Q: A methionine at the very start of the target chain lies in the binding site. The target is a DUF2007 domain-containing protein from Thermoplasmata, possibly just one domain of it: MVYAIFRIEPSNAAKINDVLKDELANRQSVLTRDAGSLGMDGNALYFKVEGSEQGVERAAEILKENGGGVKMPESEAAAINRKIIEEEENAADGMGMIFG

The starting binder is this antibody Fv: VH: DVQLQESGPSLVKPSQTLSLTCSVTGDSISDDYWSWIRKFPGNRLEYMGYVYDDDRTYYNPSLKSRISITRDTSKNQYYLDLNSVTTEDTATYYCANNHLDYWGQGTLVTVSA VL: DIVLTQSPATLSVTPGNSVSLSCRASQSIMGYLHWYQQKSHESPRLLIKYTDILESGIPSRFSGSGSGTDFTLSINSVETEDFGMYFCQQNYQAPRTFGGGTKLEIK

A model of the two together, with the target as the first chain:
Amino acid sequence: MVYAIFRIEPSNAAKINDVLKDELANRQSVLTRDAGSLGMDGNALYFKVEGSEQGVERAAEILKENGGGVKMPESEAAAINRKIIEEEENAADGMGMIFG
Amino acid sequence: DVQLQESGPSLVKPSQTLSLTCSVTGDSISDDYWSWIRKFPGNRLEYMGYVYDDDRTYYNPSLKSRISITRDTSKNQYYLDLNSVTTEDTATYYCANNHLDYWGQGTLVTVSA
Amino acid sequence: DIVLTQSPATLSVTPGNSVSLSCRASQSIMGYLHWYQQKSHESPRLLIKYTDILESGIPSRFSGSGSGTDFTLSINSVETEDFGMYFCQQNYQAPRTFGGGTKLEIK
């Protein structure tokens, strides 16, 4: 599997729906997180698409054409992806909650 | 056409480990997420967790200390182990793909002395 | 956890009439809301994904609507094969959660 992460301004959140309506792109794993939920400054949304190369590229094409978001460079995407994974792991196992 | 099928015991005694197998045909289980869900008497559904690979699993916090989900890509199977069961674990257990659009038939597991 | 509250718990309908089923989320889930049908002795069947997108092979009498916290499944002209349980499911925040269900039964 491959993934891409897109930075979405809140005013463009509805444009994510064009990805969700596409039959190739909507077969991929998708999620949206706001900056606050990832411990980041600002109010941007981060939209992650994970799956086949074709499906991830299809999502990128849609967001480029509709102006909905900016594909994050690989290093920034990796940093954001680590925050997404940490957020899920913390929620799932309550790691801090087990000790606290 | 992806097909999933659960197998395992239909009766488990309290304090034992419930162990189920999901056999997948029509696609490889490699490089994708695979889920377990259960339905209690009274129609309550609970998402239990998923496995992606050896290092990446998710377990519902309600089950964290008791659940393990593993896979064997050579057999195209993935597994549920639920430790220390009680009668409250009596449910129909389903395996499913990541999108939850392909489900197994479900297997009823009764936990009873 | 995000709680999905479905209402009514049971809905009795004469075939041919139209119905709407409600699902309410305890916080915004941004349209990551899916609808399933489950008939007796069957596995859940995906009907609607992402609020309003009809799954392939599902009859067009099914439709979804809503946003944020309030979601509706509509069945236009209910048919006899439509009776059974209906569940909503969110995939916005872990754990994924299901609503308590609405039973659609013949009046």

How should I read the results?

A: Every effect on binding here is a prediction, drawn from structures that are themselves computed. Each round is compared with the template, the best design so far. Numbering runs sequentially along each chain. Binder residues are marked heavy or light, and unmarked residues are the target's.

Q: What do heavy N98Y and light Y92T, in the two CDR3 loops, do?

A: The design ranks far worse, with no reliable pose. Heavy N98 only grazes S29, so a tyrosine may not fit there. Light Y92 hydrogen-bonds to R33 through its backbone, which threonine could in principle still do. Either substitution could be responsible.

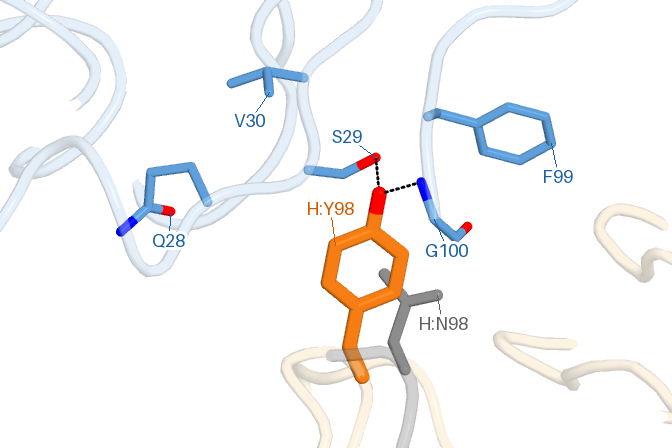
Heavy N98Y near Q28, S29 and V30, with the old side chain gray, the new one orange and target residues blue. Here and below, any dashes link polar atoms that lie close in one sampled model; the discussion ignores those that don't recur across predictions.

Q: And heavy D55G with heavy T57E, in CDR-H2?

A: The ranking is about the same. Neither position holds a steady contact before or after. The pose shifts, bringing light Y92 against R33, while heavy D31 leaves M1 and heavy Y33 loses its hydrogen bond to E50. The template stays.

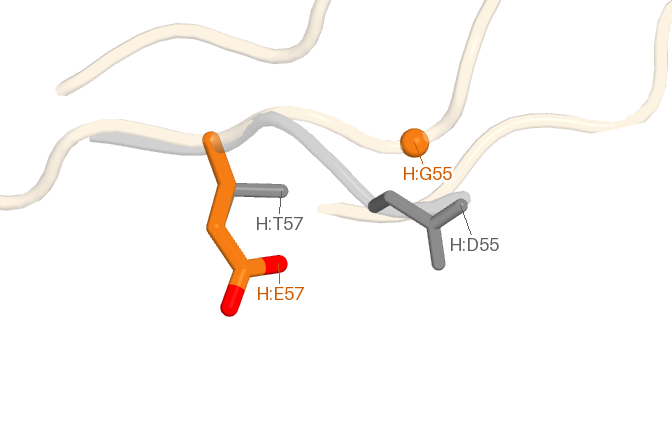
Heavy D55G and T57E, with no target residue close enough to draw.

Q: What about light Y50K and light I53A, in CDR-L2?

A: Far worse, and the complex cannot be placed with confidence. In the template, light Y50 rests on L20 and V30, and light I53 on L20 and K21. Lysine and alanine probably cover this largely hydrophobic patch poorly.

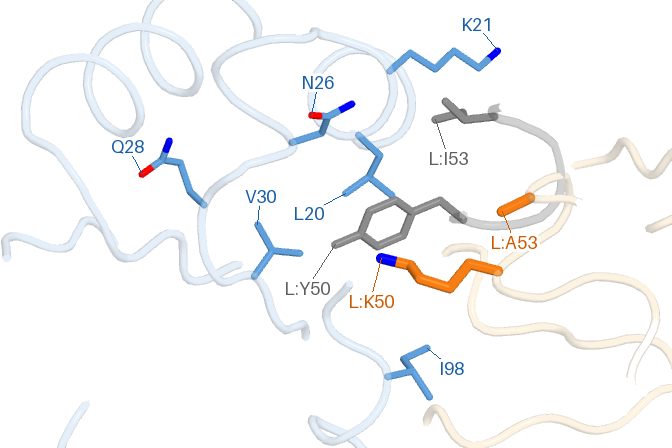
Light Y50K and I53A beside L20, K21 and V30.

Q: How do heavy D31Y and light Y32L fare, in the CDR1 loops?

A: They rank far worse, leaving the pose uncertain. Heavy D31 hydrogen-bonds to the M1 backbone. Light Y32 lies across the strand residues V30, L31 and T32 and hydrogen-bonds to T32. Leucine offers neither the broad ring nor the hydroxyl, which may explain part of the drop.

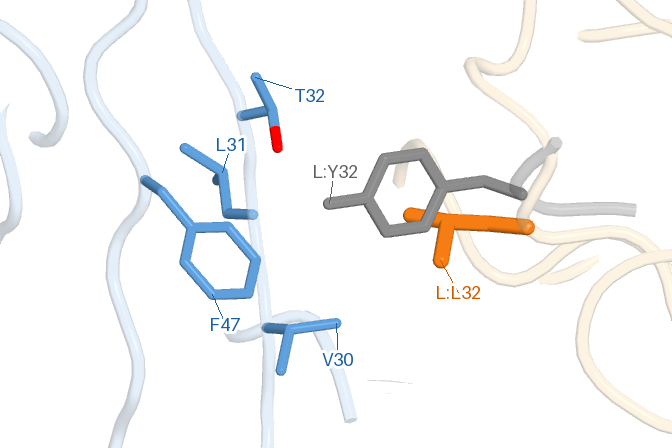
Light Y32L beside V30, L31, T32 and F47.

Q: Heavy D32L in CDR-H1, together with light I53L?

A: That pair ranks worse. Both leucines keep the old contacts, the heavy one with M1 and the light one with L20 and K21. However, the pose moves, heavy Y33 leaves E50, and heavy D31 loses its bond to M1. The cost may lie in those indirect losses.

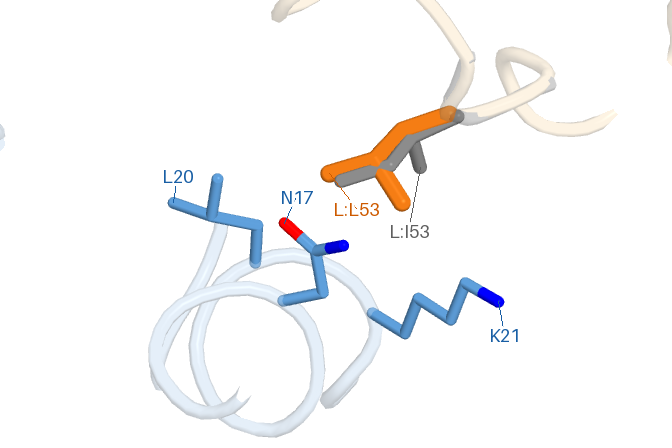
Light I53L near N17, L20 and K21.

Q: What follows from heavy D101T in CDR-H3 and light M30N in CDR-L1?

A: A far worse ranking, without a dependable pose. Threonine cannot replace the salt bridge from heavy D101 to R27, and asparagine is shorter and more polar than light M30, which leans on T32. Both are plausible causes.

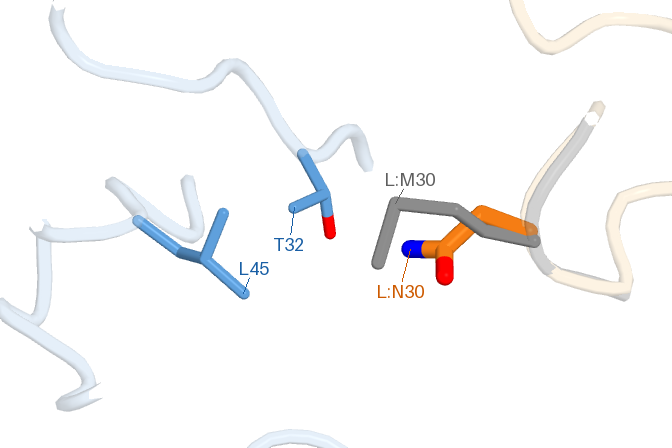
Light M30N near T32 and L45.

Q: Suppose light I53L is paired with heavy Y33R, in CDR-H1?

A: It ranks about level, so the template is unchanged. Heavy Y33 touches M1 and hydrogen-bonds to E50. The arginine instead forms salt bridges with E50 and E88 and a hydrogen bond to S29, but sits near the like-charged K48. In the shifted pose, light L53 touches only K21, and the bonds from heavy D31 to M1 and light K49 to N26 vanish. Gains and losses may cancel.

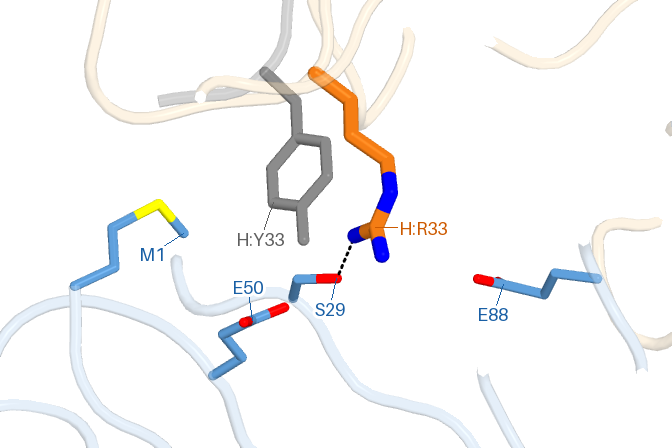
Heavy Y33R among M1, S29, E50 and E88.

Q: How about heavy D32S and light Y32W?

A: The result ranks worse. Tryptophan keeps the strand contacts and adds L20 and F47, but lacks tyrosine's hydrogen bond to T32. Serine lets go of M1. As the pose shifts, heavy Y58 leaves A92, heavy K64 leaves D93, and light K49 loses its bond to N26. A larger ring does not guarantee a better fit.

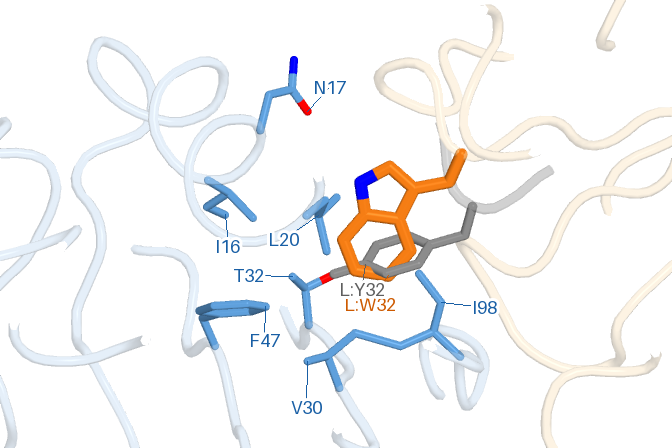
Light Y32W beside L20, V30, T32 and F47.

Q: And heavy D32F with light Y32T?

A: These rank far worse, and no convincing pose emerges. Threonine has a hydroxyl but is probably too short to cover V30 through T32 as tyrosine does. The phenylalanine also puts bulk where a small acid meets M1.

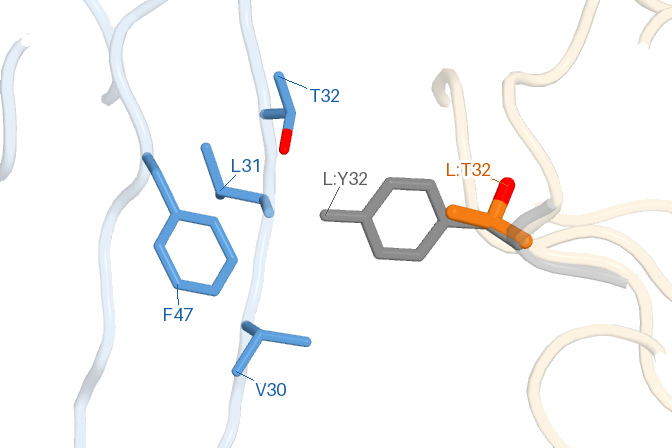
Light Y32T near V30, L31, T32 and F47.

Q: What do heavy D31I and, in CDR-H2, heavy Y59M change?

A: The ranking hardly moves, and neither is kept. Isoleucine still touches M1 without the aspartate's hydrogen bond, suggesting that bond is dispensable. Heavy Y59 only brushes A92, and methionine makes no steady contact. The pose shifts, and heavy K64 leaves D93.

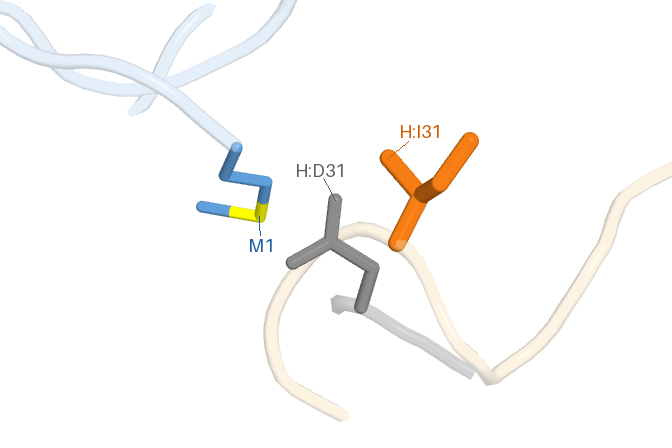
Heavy D31I beside M1.

Q: What about heavy D32Y with light Y92W?

A: Far worse, with the binder's placement unresolved. The old contacts, heavy D32 against M1 and the light Y92 backbone bonded to R33, do not explain so large a fall. Crowding by either larger side chain is possible.

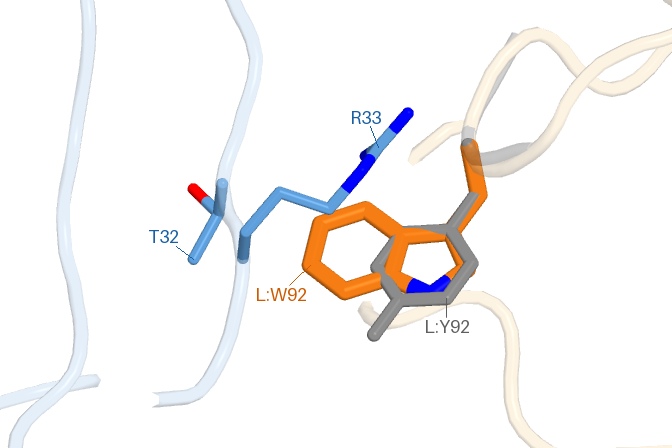
Light Y92W near T32 and R33.

Q: Heavy Y58F in CDR-H2 and light Q93L in CDR-L3?

A: This design ranks better and becomes the template. Without its hydroxyl, the heavy ring keeps A92 and also rests against E88. Heavy Y50 gains contact with E88, while heavy K64 leaves D93. Light Q93 skims R33, and the leucine skims both R33 and E87. Closer packing on the helix may help, though neither substitution is tested alone.

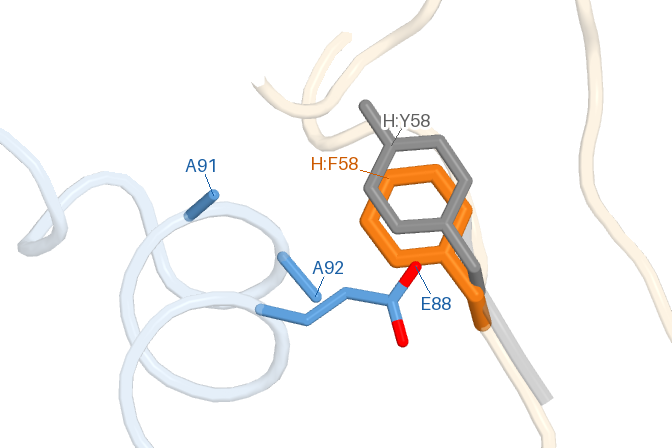
Heavy Y58F beside E88, A91 and A92.

Q: On that template, what do light M30H and light Y32V do?

A: They rank far worse, and the pose is no longer trustworthy. Light M30 touches T32, and light Y32 covers the strand while bonding to both the backbone and side chain of T32. Valine can make neither bond with its side chain and covers much less, although the histidine may also contribute.

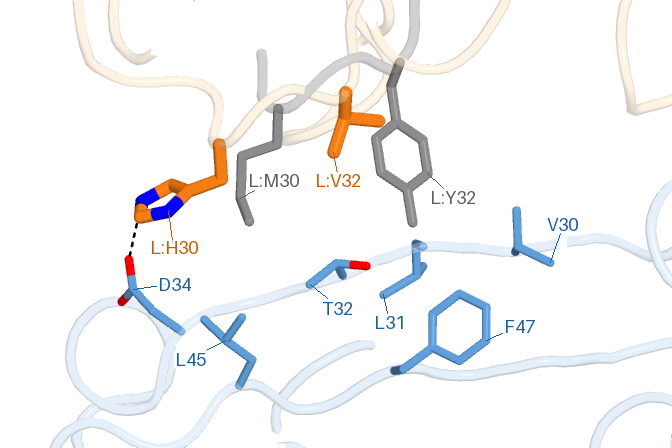
Light Y32V and M30H near V30, L31, T32 and L45.

Q: How do heavy Y52K and heavy T57K, both in CDR-H2, fare?

A: They rank better, and both carry forward. Heavy Y52 leans on M1, whereas the lysine forms a salt bridge with E50. Heavy D53 takes over the M1 contacts from heavy D31, and heavy N98 loses a hydrogen bond to S29. Heavy position 57 has no steady contact either way, so the new charge pair is the likelier explanation.

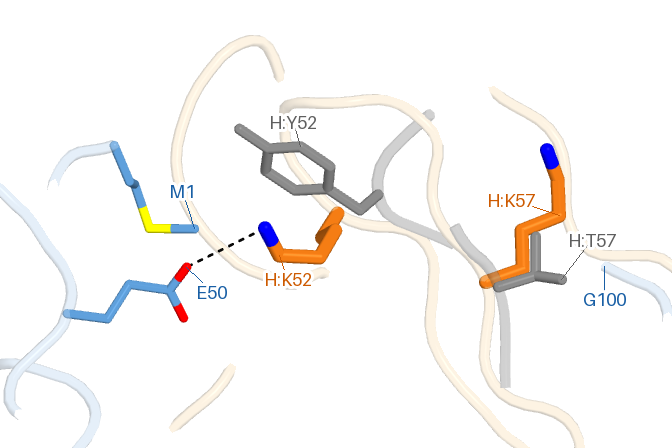
Heavy Y52K and T57K, with M1, E50 and G100.

Q: And heavy H99N in CDR-H3, with light I53V?

A: Better, so both join the template. In the preceding template, heavy H99 lies against R27 and Q28 and bonds to the Q28 backbone. Asparagine bonds to the R27 backbone instead. Light V53 keeps K21 but gives up L20. Smaller side chains may sit more comfortably, but the contacts do not clearly explain the gain.

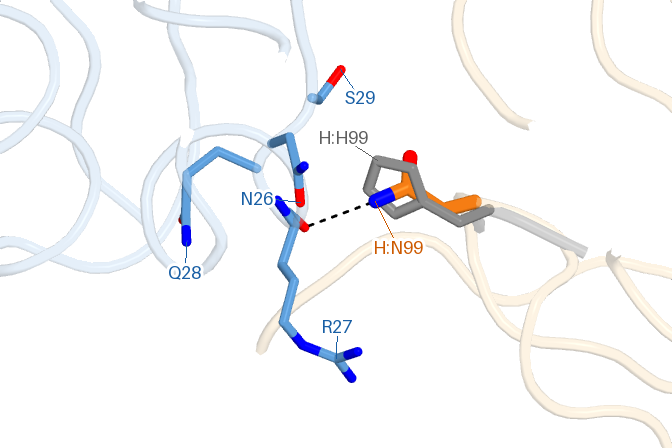
Heavy H99N beside N26, R27, Q28 and S29.

Q: What comes of light M30T and light Y50I?

A: The design ranks worse. Threonine loses T32 and only grazes D34, while isoleucine keeps L20 but not V30. In the altered pose, heavy Y33 reaches S29, and heavy N99 trades the R27 backbone for those of Q28 and V30. Light Y32 also leaves V30, and the salt bridge from heavy D101 to R27 breaks. These losses apparently outweigh the new contacts.

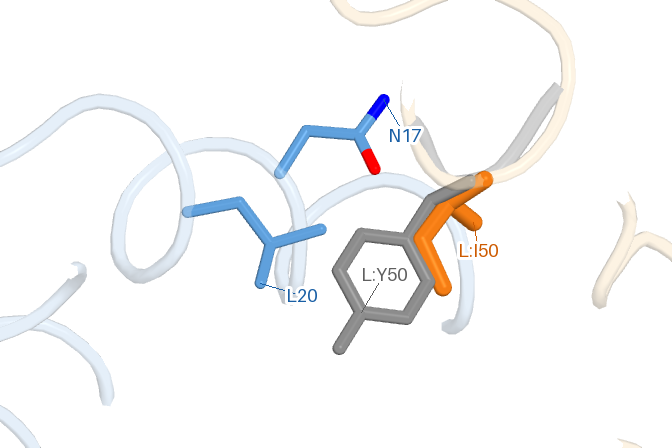
Light Y50I near N17 and L20.

Q: Which design is best overall?

A: The one carrying heavy Y52K, T57K, Y58F and H99N with light I53V and Q93L. It ranks far better than the start, and its predicted interface is confident. Its sequence is: VH: DVQLQESGPSLVKPSQTLSLTCSVTGDSISDDYWSWIRKFPGNRLEYMGYVKDDDRKFYNPSLKSRISITRDTSKNQYYLDLNSVTTEDTATYYCANNNLDYWGQGTLVTVSA VL: DIVLTQSPATLSVTPGNSVSLSCRASQSIMGYLHWYQQKSHESPRLLIKYTDVLESGIPSRFSGSGSGTDFTLSINSVETEDFGMYFCQQNYLAPRTFGGGTKLEIK

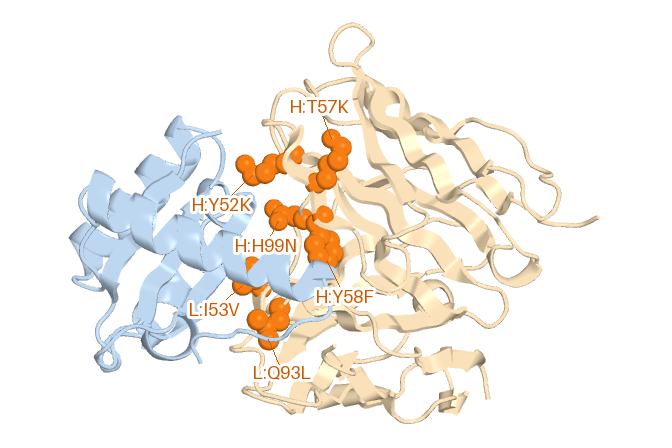
The final complex, with the target pale blue, the binder pale orange and side chains that differ from the start as orange spheres.

Q: So what does this target want from a binder?

A: The predictions favor tyrosines at light 32 and light 50, covering L20 and the V30 to T32 strand, with a hydrogen bond to T32. Light M30 adds a long nonpolar side chain beside them, and a compact valine suits light 53, against K21.

They also favor complementary charges: heavy K52 with E50, heavy R56 with E88, heavy K64 with D93, and heavy D101 with R27. Heavy F58 supplies a nonpolar ring against E88 and A92, while heavy N99 and D53 offer small polar groups to the backbones of R27 and M1.

The predictions argue against replacing light Y32, especially with a non-aromatic residue. Every round that alters light M30, light Y50, light Y92 or heavy D32 also ranks worse, as do the single rounds placing tyrosine at heavy 98 or removing the acid at heavy 101. Because all substitutions come in pairs, each position's individual role remains an inference.